Side-chain replacements in a nanobody against the antitoxin HicB

HicB is the antitoxin of the bacterial HicAB toxin–antitoxin system. The site considered here comprised a short strand, the loop leading into it, a helix and the loop beyond that helix.

Target sequence: MKDMMRYRDYFGSVHYSDEDRVFFGRVEFIRALVSYEGTDVTSLRRSFEEAVDDYLETCQAAGHVPEKPFKGSFNVRVGAALHQRVAIAASQRGMTLNKFIVEVLEREAGKDLAV

Starting nanobody sequence: QVQLVESGGGLVQAGGSLRLSCAASGLTSRLQATAWFRRAPGKEREFVAAIRLSDDITYYADSVKGRFTISRDHAKNTVSLQMNSLRPEDTAVYYCAAALVYYEEGVPNFEFYNYWGQGTRVTVSA

Co-folded model of the target and the binder:
């Protein structure tokens, strides 16, 4: 994450090609292949932003919902003991496992709504 | 910012062969795929073939598999469609198209293609 460009909630990688003497990258964390290049920081950044805008316009024109890098689901390995404890806690509160985990994550992740 | 120019269309007898070419110019470095579509009179635009520019993987409509071959000349920045064993039902205007965004599921969907050529007519006589 720290070595990536960000624009409109998309992330862009940065690489250098000595053969072509350009910086290049792609929009990461989506299935679509969307790429860009530039000869310096300014042109690379501009090309990344244009690539994201082109991606969104292409999706709109095709009636396709754009992918989001963070879809709201991910996998974790919590181990058997914690899994059981979390499942029992959710059941005791009359909640699905998913709803209980989401409430815990929201509480612990800290929301900066004062931005 | 990308221009596509088709060439190679014409009149050919059934069973014959024809080679179409698509030359791309302008800002081509962000293109992910080039495809051929065709439109017969009174019909909708139909996917024919595509090539993914990153690795030259090819895709074909079932109606042309085994008869048509899409290929790429990296040095000339051209994509070609070799059409063999032509049939009267292959008669159409053939369009070259290019995409800035690659989805495998979107390959046959003309709405995913950002740039289009003017078309080249292919007529296959009985």
């Amino acid at each position: 994450m720290k070595d990536m460009m960000r624009y409109r909630d998309y992330f862009g990688s940065v690489h250098y090609s000595d053969e072509d003497r350009v910086f290049f990258g792609r929009v990461e964390f989506i299935r679509a292949l969307v790429s860009y290049e530039g000869t310096d920081v300014t042109s690379l950044r501009r090309s990344f932003e244009e690539a994201v805008d082109d991606y969104l316009e292409t999706c709109q024109a095709a009636g396709h919902v754009p992918e989001k890098p963070f879809k709201g689901s991910f996998n974790v390995r919590v181990g058997a003991a914690l899994h059981q404890r979390v499942a029992i806690a959710a059941s005791q509160r009359g909640m699905t496992l998913n709803k209980f985990i989401v409430e815990v994550l929201e509480r612990e992740a800290g929301k900066d709504l004062a931005v | 910012q990308v221009q596509l120019v088709e060439s190679g269309g014409g009149l050919v007898q059934a069973g014959g062969s024809l080679r179409l070419s698509c030359a791309a110019s302008g800002l081509t470095s962000r293109l992910q795929a080039t495809a051929w579509f065709r439109r017969a009179p009174g019909k909708e635009r139909e996917f024919v073939a595509a090539i993914r520019l990153s690795d030259d993987i090819t895709y074909y409509a079932d109606s042309v598999k085994g008869r048509f071959t899409i290929s790429r000349d990296h040095a000339k920045n051209t994509v070609s469609l070799q059409m063999n064993s032509l049939r009267p039902e292959d008669t159409a205007v053939y369009y070259c198209a290019a995409a800035l965004v690659y989805y495998e599921e979107g390959v046959p969907n003309f709405e995913f293609y950002n740039y289009w050529g003017q078309g080249t007519r292919v007529t296959v006589s009985a």

All structures and effects described here were predicted by computation, and none was checked by experiment. Residues are numbered sequentially along each chain, without an antibody numbering scheme.

In the starting model, the nanobody's CDR1 loop lay against the target strand, S35 to E37, and reached the helix at A51 and D54. Its CDR3 loop spanned target residues R31 to V34, the helix from D54 to A62, and H64 and E67 beyond it. Each candidate was made from, and compared with, the current lead, meaning the best design up to that point.

The first candidate, S29T+L100N, was predicted to weaken binding. Binder S29 had formed a hydrogen bond with target E37, and binder L100 had rested against target D54, but the candidate could not be placed reliably on HicB. Either the extra methyl group of threonine or the polarity of asparagine might have been responsible. The starting design remained the current lead.

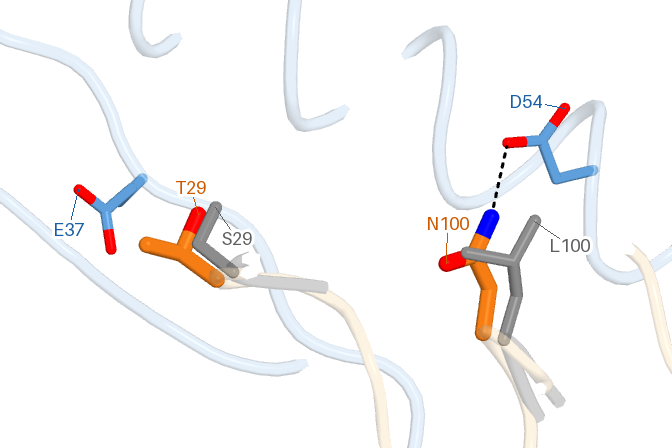
S29T+L100N beside target E37 and D54, with old side chains in gray, new ones in orange and target residues in blue. Only one of the repeated predictions is pictured each time, with dashes for its possible hydrogen bonds; the text goes by what most predictions agree on, which may be fewer bonds.

With L100I, predicted affinity increased greatly. Isoleucine packed against target D54 as leucine had, while a hydrogen bond from binder Y103 to target H64 disappeared. These contacts did not explain the gain, although a side chain branched closer to the backbone may have fitted the helix better or steadied CDR3. L100I was carried forward.

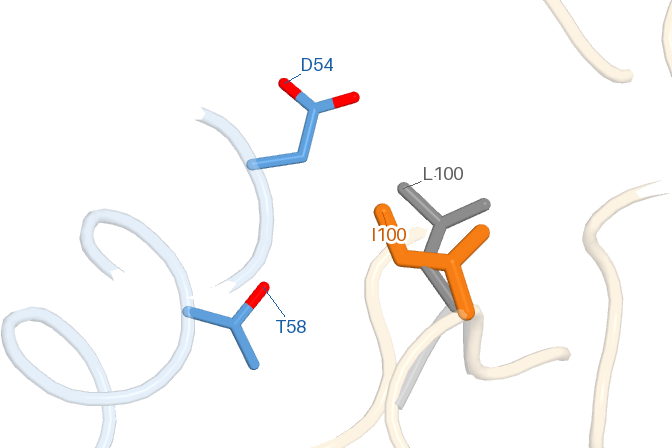
L100I beside target D54 and T58.

The CDR1 replacement Q32Y was predicted to be severely damaging. Glutamine had touched target L33 and formed a hydrogen bond with target S35, whereas the tyrosine candidate had no dependable binding geometry. A large, rigid ring probably could not reproduce the fit of the flexible amide side chain.

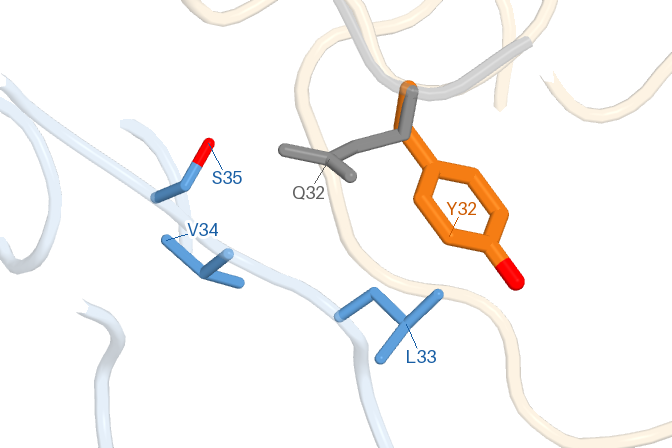
Q32Y laid onto the earlier design's pose, with target L33, V34 and S35.

Predicted binding was also far weaker with Q32Y+Y103F. Binder Y103 had nestled among target R31, A32, Y55, H64 and E67, making hydrogen bonds to Y55 and E67. Phenylalanine lacks the hydroxyl for such bonds, and no convincing complex emerged. Because Q32Y had been so damaging alone, however, the cost of Y103F could not be judged.

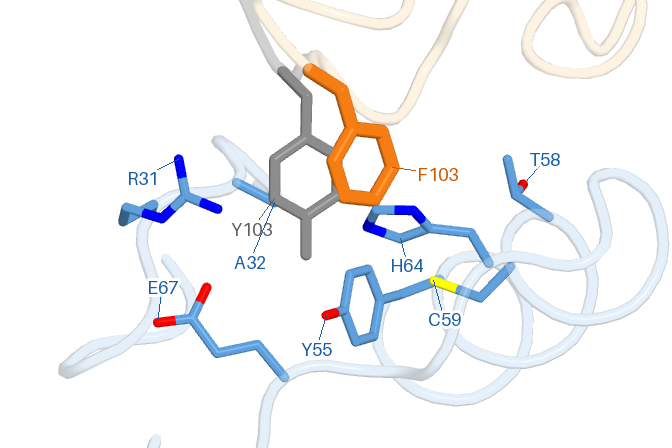
Y103F among target R31, A32, Y55, H64 and E67.

R30Q+F112A made the modelled interaction much weaker. In the current lead, binder R30 formed a salt bridge with target D54, and binder F112 lay against target A62 and H64. The pair removed a positive charge from one part of the interface and an aromatic ring from another, leaving the nanobody's placement uncertain. Either loss could have mattered.

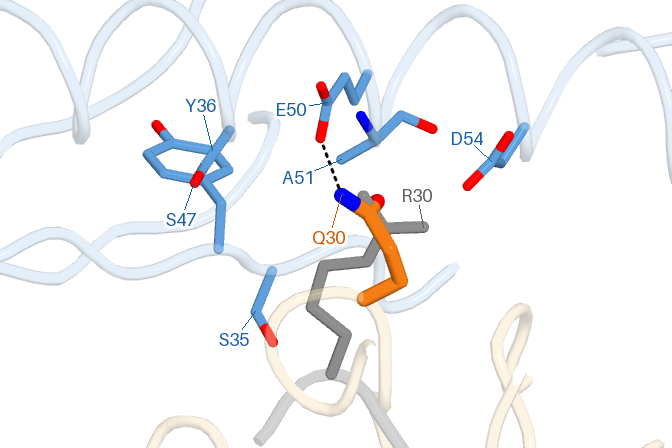
R30Q near target S35, Y36, E50, A51 and D54.

Q32S was predicted to weaken binding sharply, and the model settled on no trustworthy arrangement. Serine can form hydrogen bonds, but it was probably too short to reach target S35 while also covering L33. Together with Q32Y, this suggested that the position needed the length and shape of glutamine as well as a polar group.

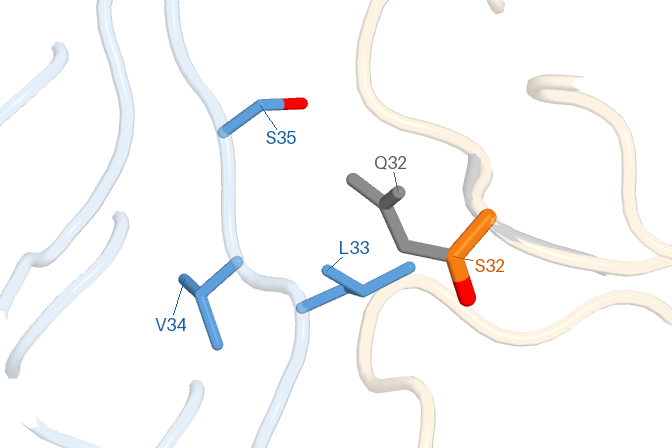
Q32S superimposed on the earlier design's pose, with target L33, V34 and S35.

Y102F was predicted to be advantageous. Both residues packed against target L33 and shared a backbone-to-backbone hydrogen bond with it, so the contacts alone gave no reason for the difference. The tyrosine hydroxyl was apparently unnecessary, and a less polar ring may have suited the neighboring leucine better. Y102F joined L100I in the current lead.

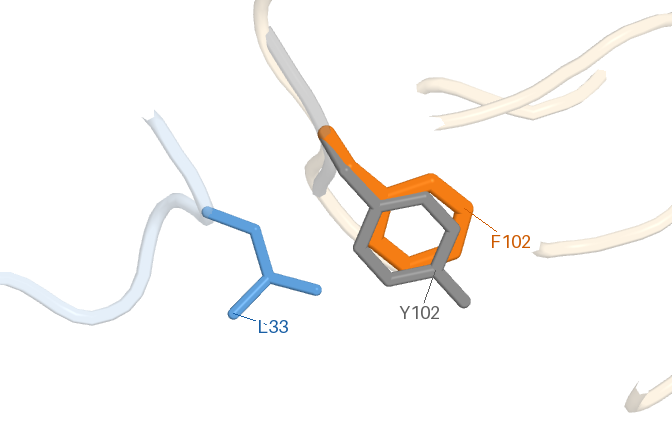
Y102F beside target L33.

For F110P+E111A, predicted binding was stronger. Binder position 110 made no persistent contact with HicB before or after, and alanine at 111 touched target A62 as glutamate had. Proline may have restricted the motion of CDR3, or removing a negative charge may have helped near an acidic target helix. Their contributions could not be separated, and both replacements were kept.

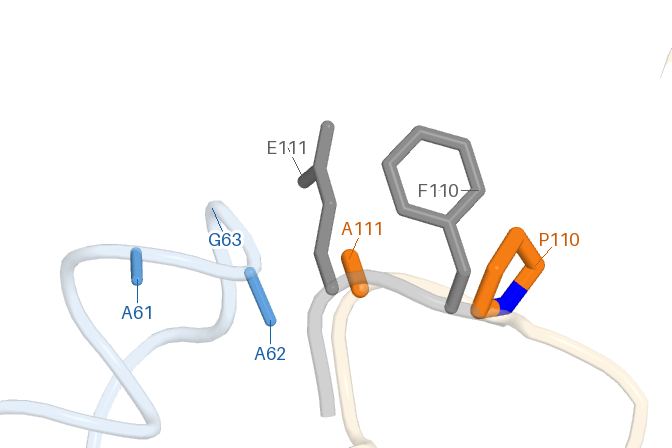
F110P+E111A near target A61, A62 and G63.

Predicted affinity decreased steeply with F102G. The backbone hydrogen bond to target L33 survived, but the packing against that residue was gone. Next door, binder Y103 lost its contact with target R31 and both its packing and its hydrogen bond with target Y55. Glycine probably loosened the loop as well as removing the ring, so that the damage spread to a neighbor.

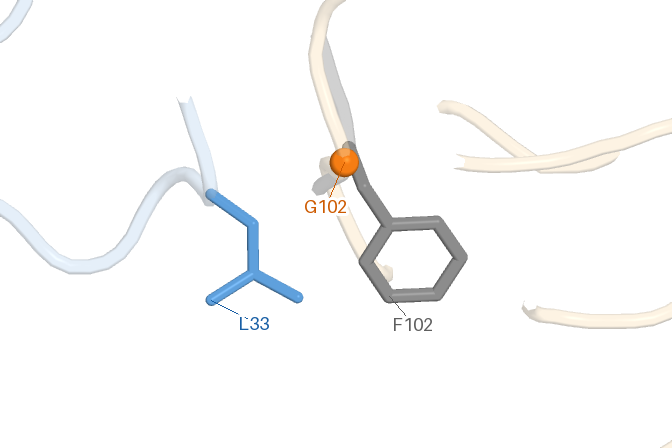
F102G beside target L33.

The candidate F102R+F112R was predicted to bind far more weakly. The two rings had covered target L33 and target A62 and H64, respectively. With long, charged side chains in their place, the complex could not be modelled with confidence. Loss of nonpolar packing was a plausible cause, though this pair did not show which position mattered more.

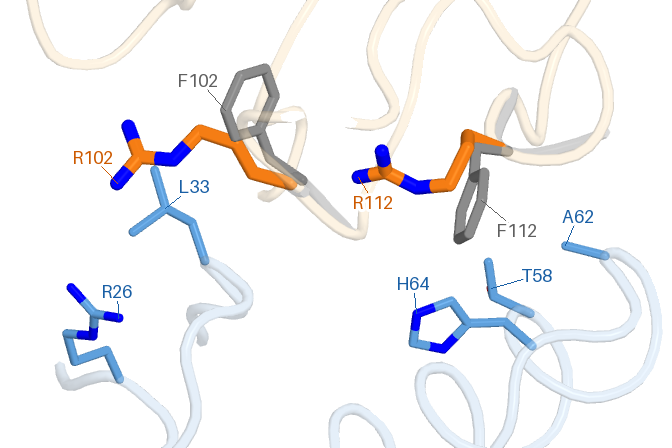
F102R+F112R laid onto the earlier design's pose, with target R26, L33, T58, A62 and H64.

F112R alone was predicted to be highly damaging. Even with binder F102 intact, no reliable binding mode was found. The surface formed by target A62 and H64, where the helix gave way to a loop, appeared to suit a neutral ring much better than a charged group that is costly to withdraw from water.

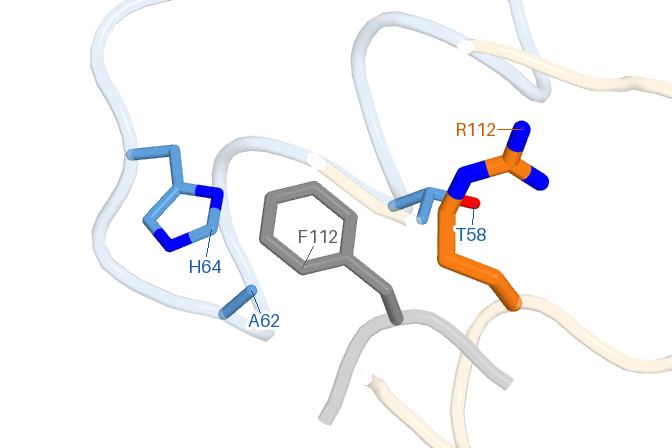
F112R beside target T58, A62 and H64.

With Y103T+N114Q, the modelled interaction became far weaker. Threonine at binder position 103 retained only the contact with target A32, losing the packing against R31, Y55, H64 and E67 and the hydrogen bonds to Y55 and E67. Glutamine at 114 preserved the hydrogen bond that asparagine had made to target T58. The contacts therefore pointed to Y103T as the likelier cause, although it was not examined alone.

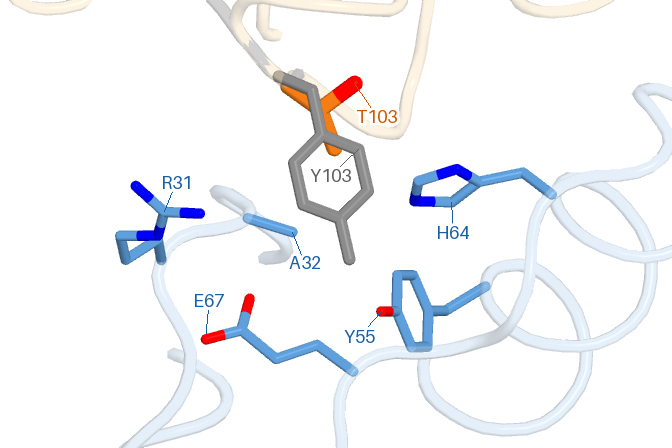
Y103T among target R31, A32, Y55, H64 and E67.

F112M lowered predicted affinity by a wide margin. Methionine still touched target A62 and also reached T58, but it no longer lay against H64. Binder Y103 regained its hydrogen bond to target H64, which did not make up the difference. Hydrophobic character alone thus seemed insufficient at position 112, perhaps because a flat ring packed better against the histidine.

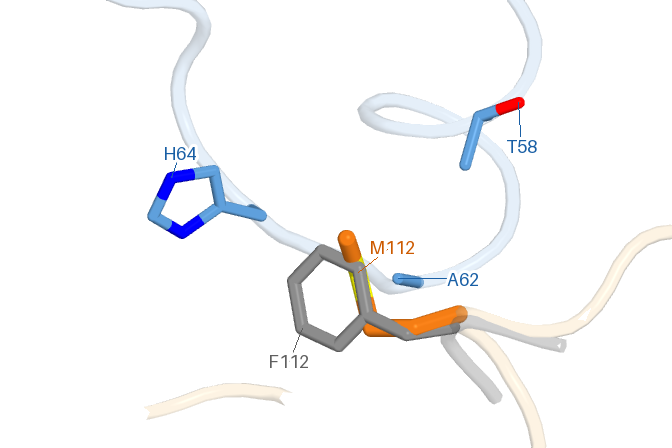
F112M beside target T58, A62 and H64.

R30Q+Y103F was predicted to weaken binding greatly, and the candidate's position on HicB was poorly defined. It lacked both the charge behind the salt bridge to target D54 and the hydroxyl suited to bonding with target Y55 and E67. These polar interactions may have helped to orient the nanobody, but neither replacement had been examined in isolation.

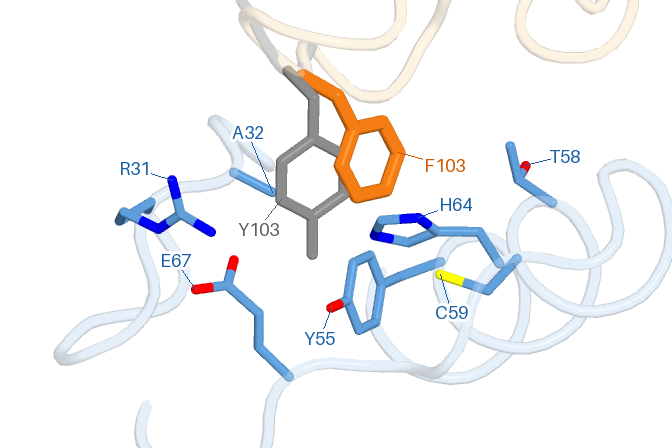
Y103F with target R31, A32, Y55, H64 and E67.

Predicted binding was weaker with F112I. Isoleucine packed against target T58 instead of A62 and H64. Binder N109 gained a hydrogen bond to the backbone of target A62, while binder Y103 lost its packing against target R31 and Y55 and its hydrogen bond to Y55. The penalty was smaller than for methionine, a difference the contacts did not readily explain, but neither aliphatic residue matched phenylalanine.

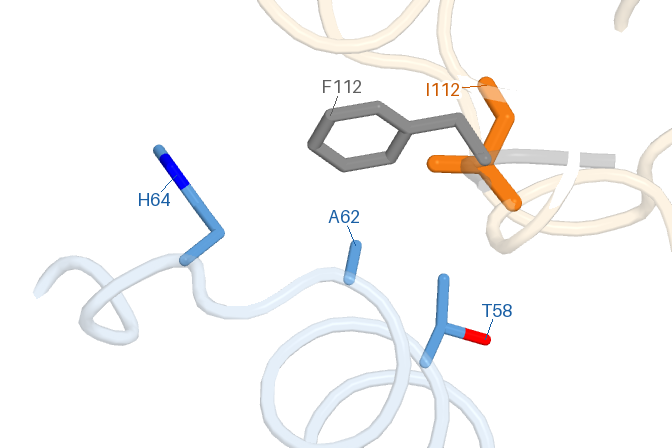
F112I beside target T58, A62 and H64.

F102M was predicted to be very damaging. Phenylalanine had provided packing and a backbone hydrogen bond at target L33, whereas methionine yielded no credible model of the complex. Since tyrosine and phenylalanine had both supported the interface, and glycine and methionine had both fared poorly, the position appeared to favor a rigid aromatic ring.

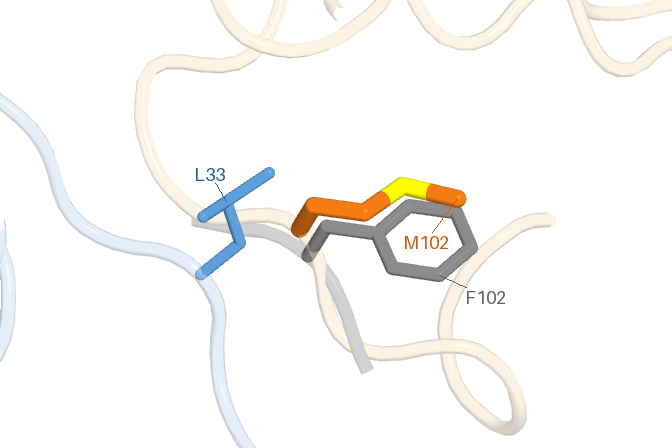
F102M beside target L33.

The best design overall was therefore L100I+Y102F+F110P+E111A. Its predicted binding was far stronger than that of the starting nanobody, and its interface was modelled with confidence.

Final nanobody sequence: QVQLVESGGGLVQAGGSLRLSCAASGLTSRLQATAWFRRAPGKEREFVAAIRLSDDITYYADSVKGRFTISRDHAKNTVSLQMNSLRPEDTAVYYCAAAIVFYEEGVPNPAFYNYWGQGTRVTVSA

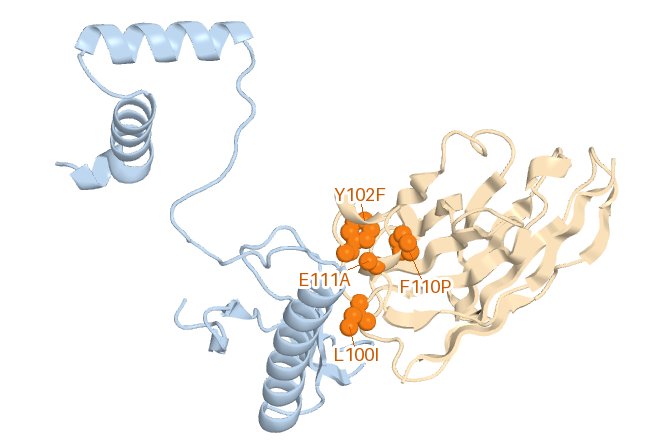
The whole final complex, with the target in pale blue, the binder in pale orange and the side chains that differ from the start as orange spheres.

Taken together, the predictions favored a binder that presented aromatic CDR3 side chains to HicB. Phenylalanine was preferred at binder position 102, against target L33, and at 112, against target A62 and H64. Tyrosine at 103 bridged both target loops and the helix, with hydrogen bonds to Y55 and E67, although it was only ever replaced alongside another residue. Isoleucine was preferred to leucine at 100, beside target D54, and proline at 110 with alanine at 111 was favored as a pair.

Around these residues, the predictions favored glutamine at binder position 32 for target S35 and, on the evidence of paired replacements, arginine at 30 for target D54. The final model also contained hydrogen bonds from binder S29 and N114 to target E37 and T58, respectively, and a salt bridge from binder E105 to target R31. Binder V101 packed against target V34, Y55 and T58, and binder R52 against target L33, but the individual worth of these supporting contacts was not established. The changes to avoid, according to the models, were exchanging the rings at 102 or 112 for small, aliphatic or charged side chains, making position 32 much shorter or bulkier, and stripping away the polar contacts of positions 30 and 103.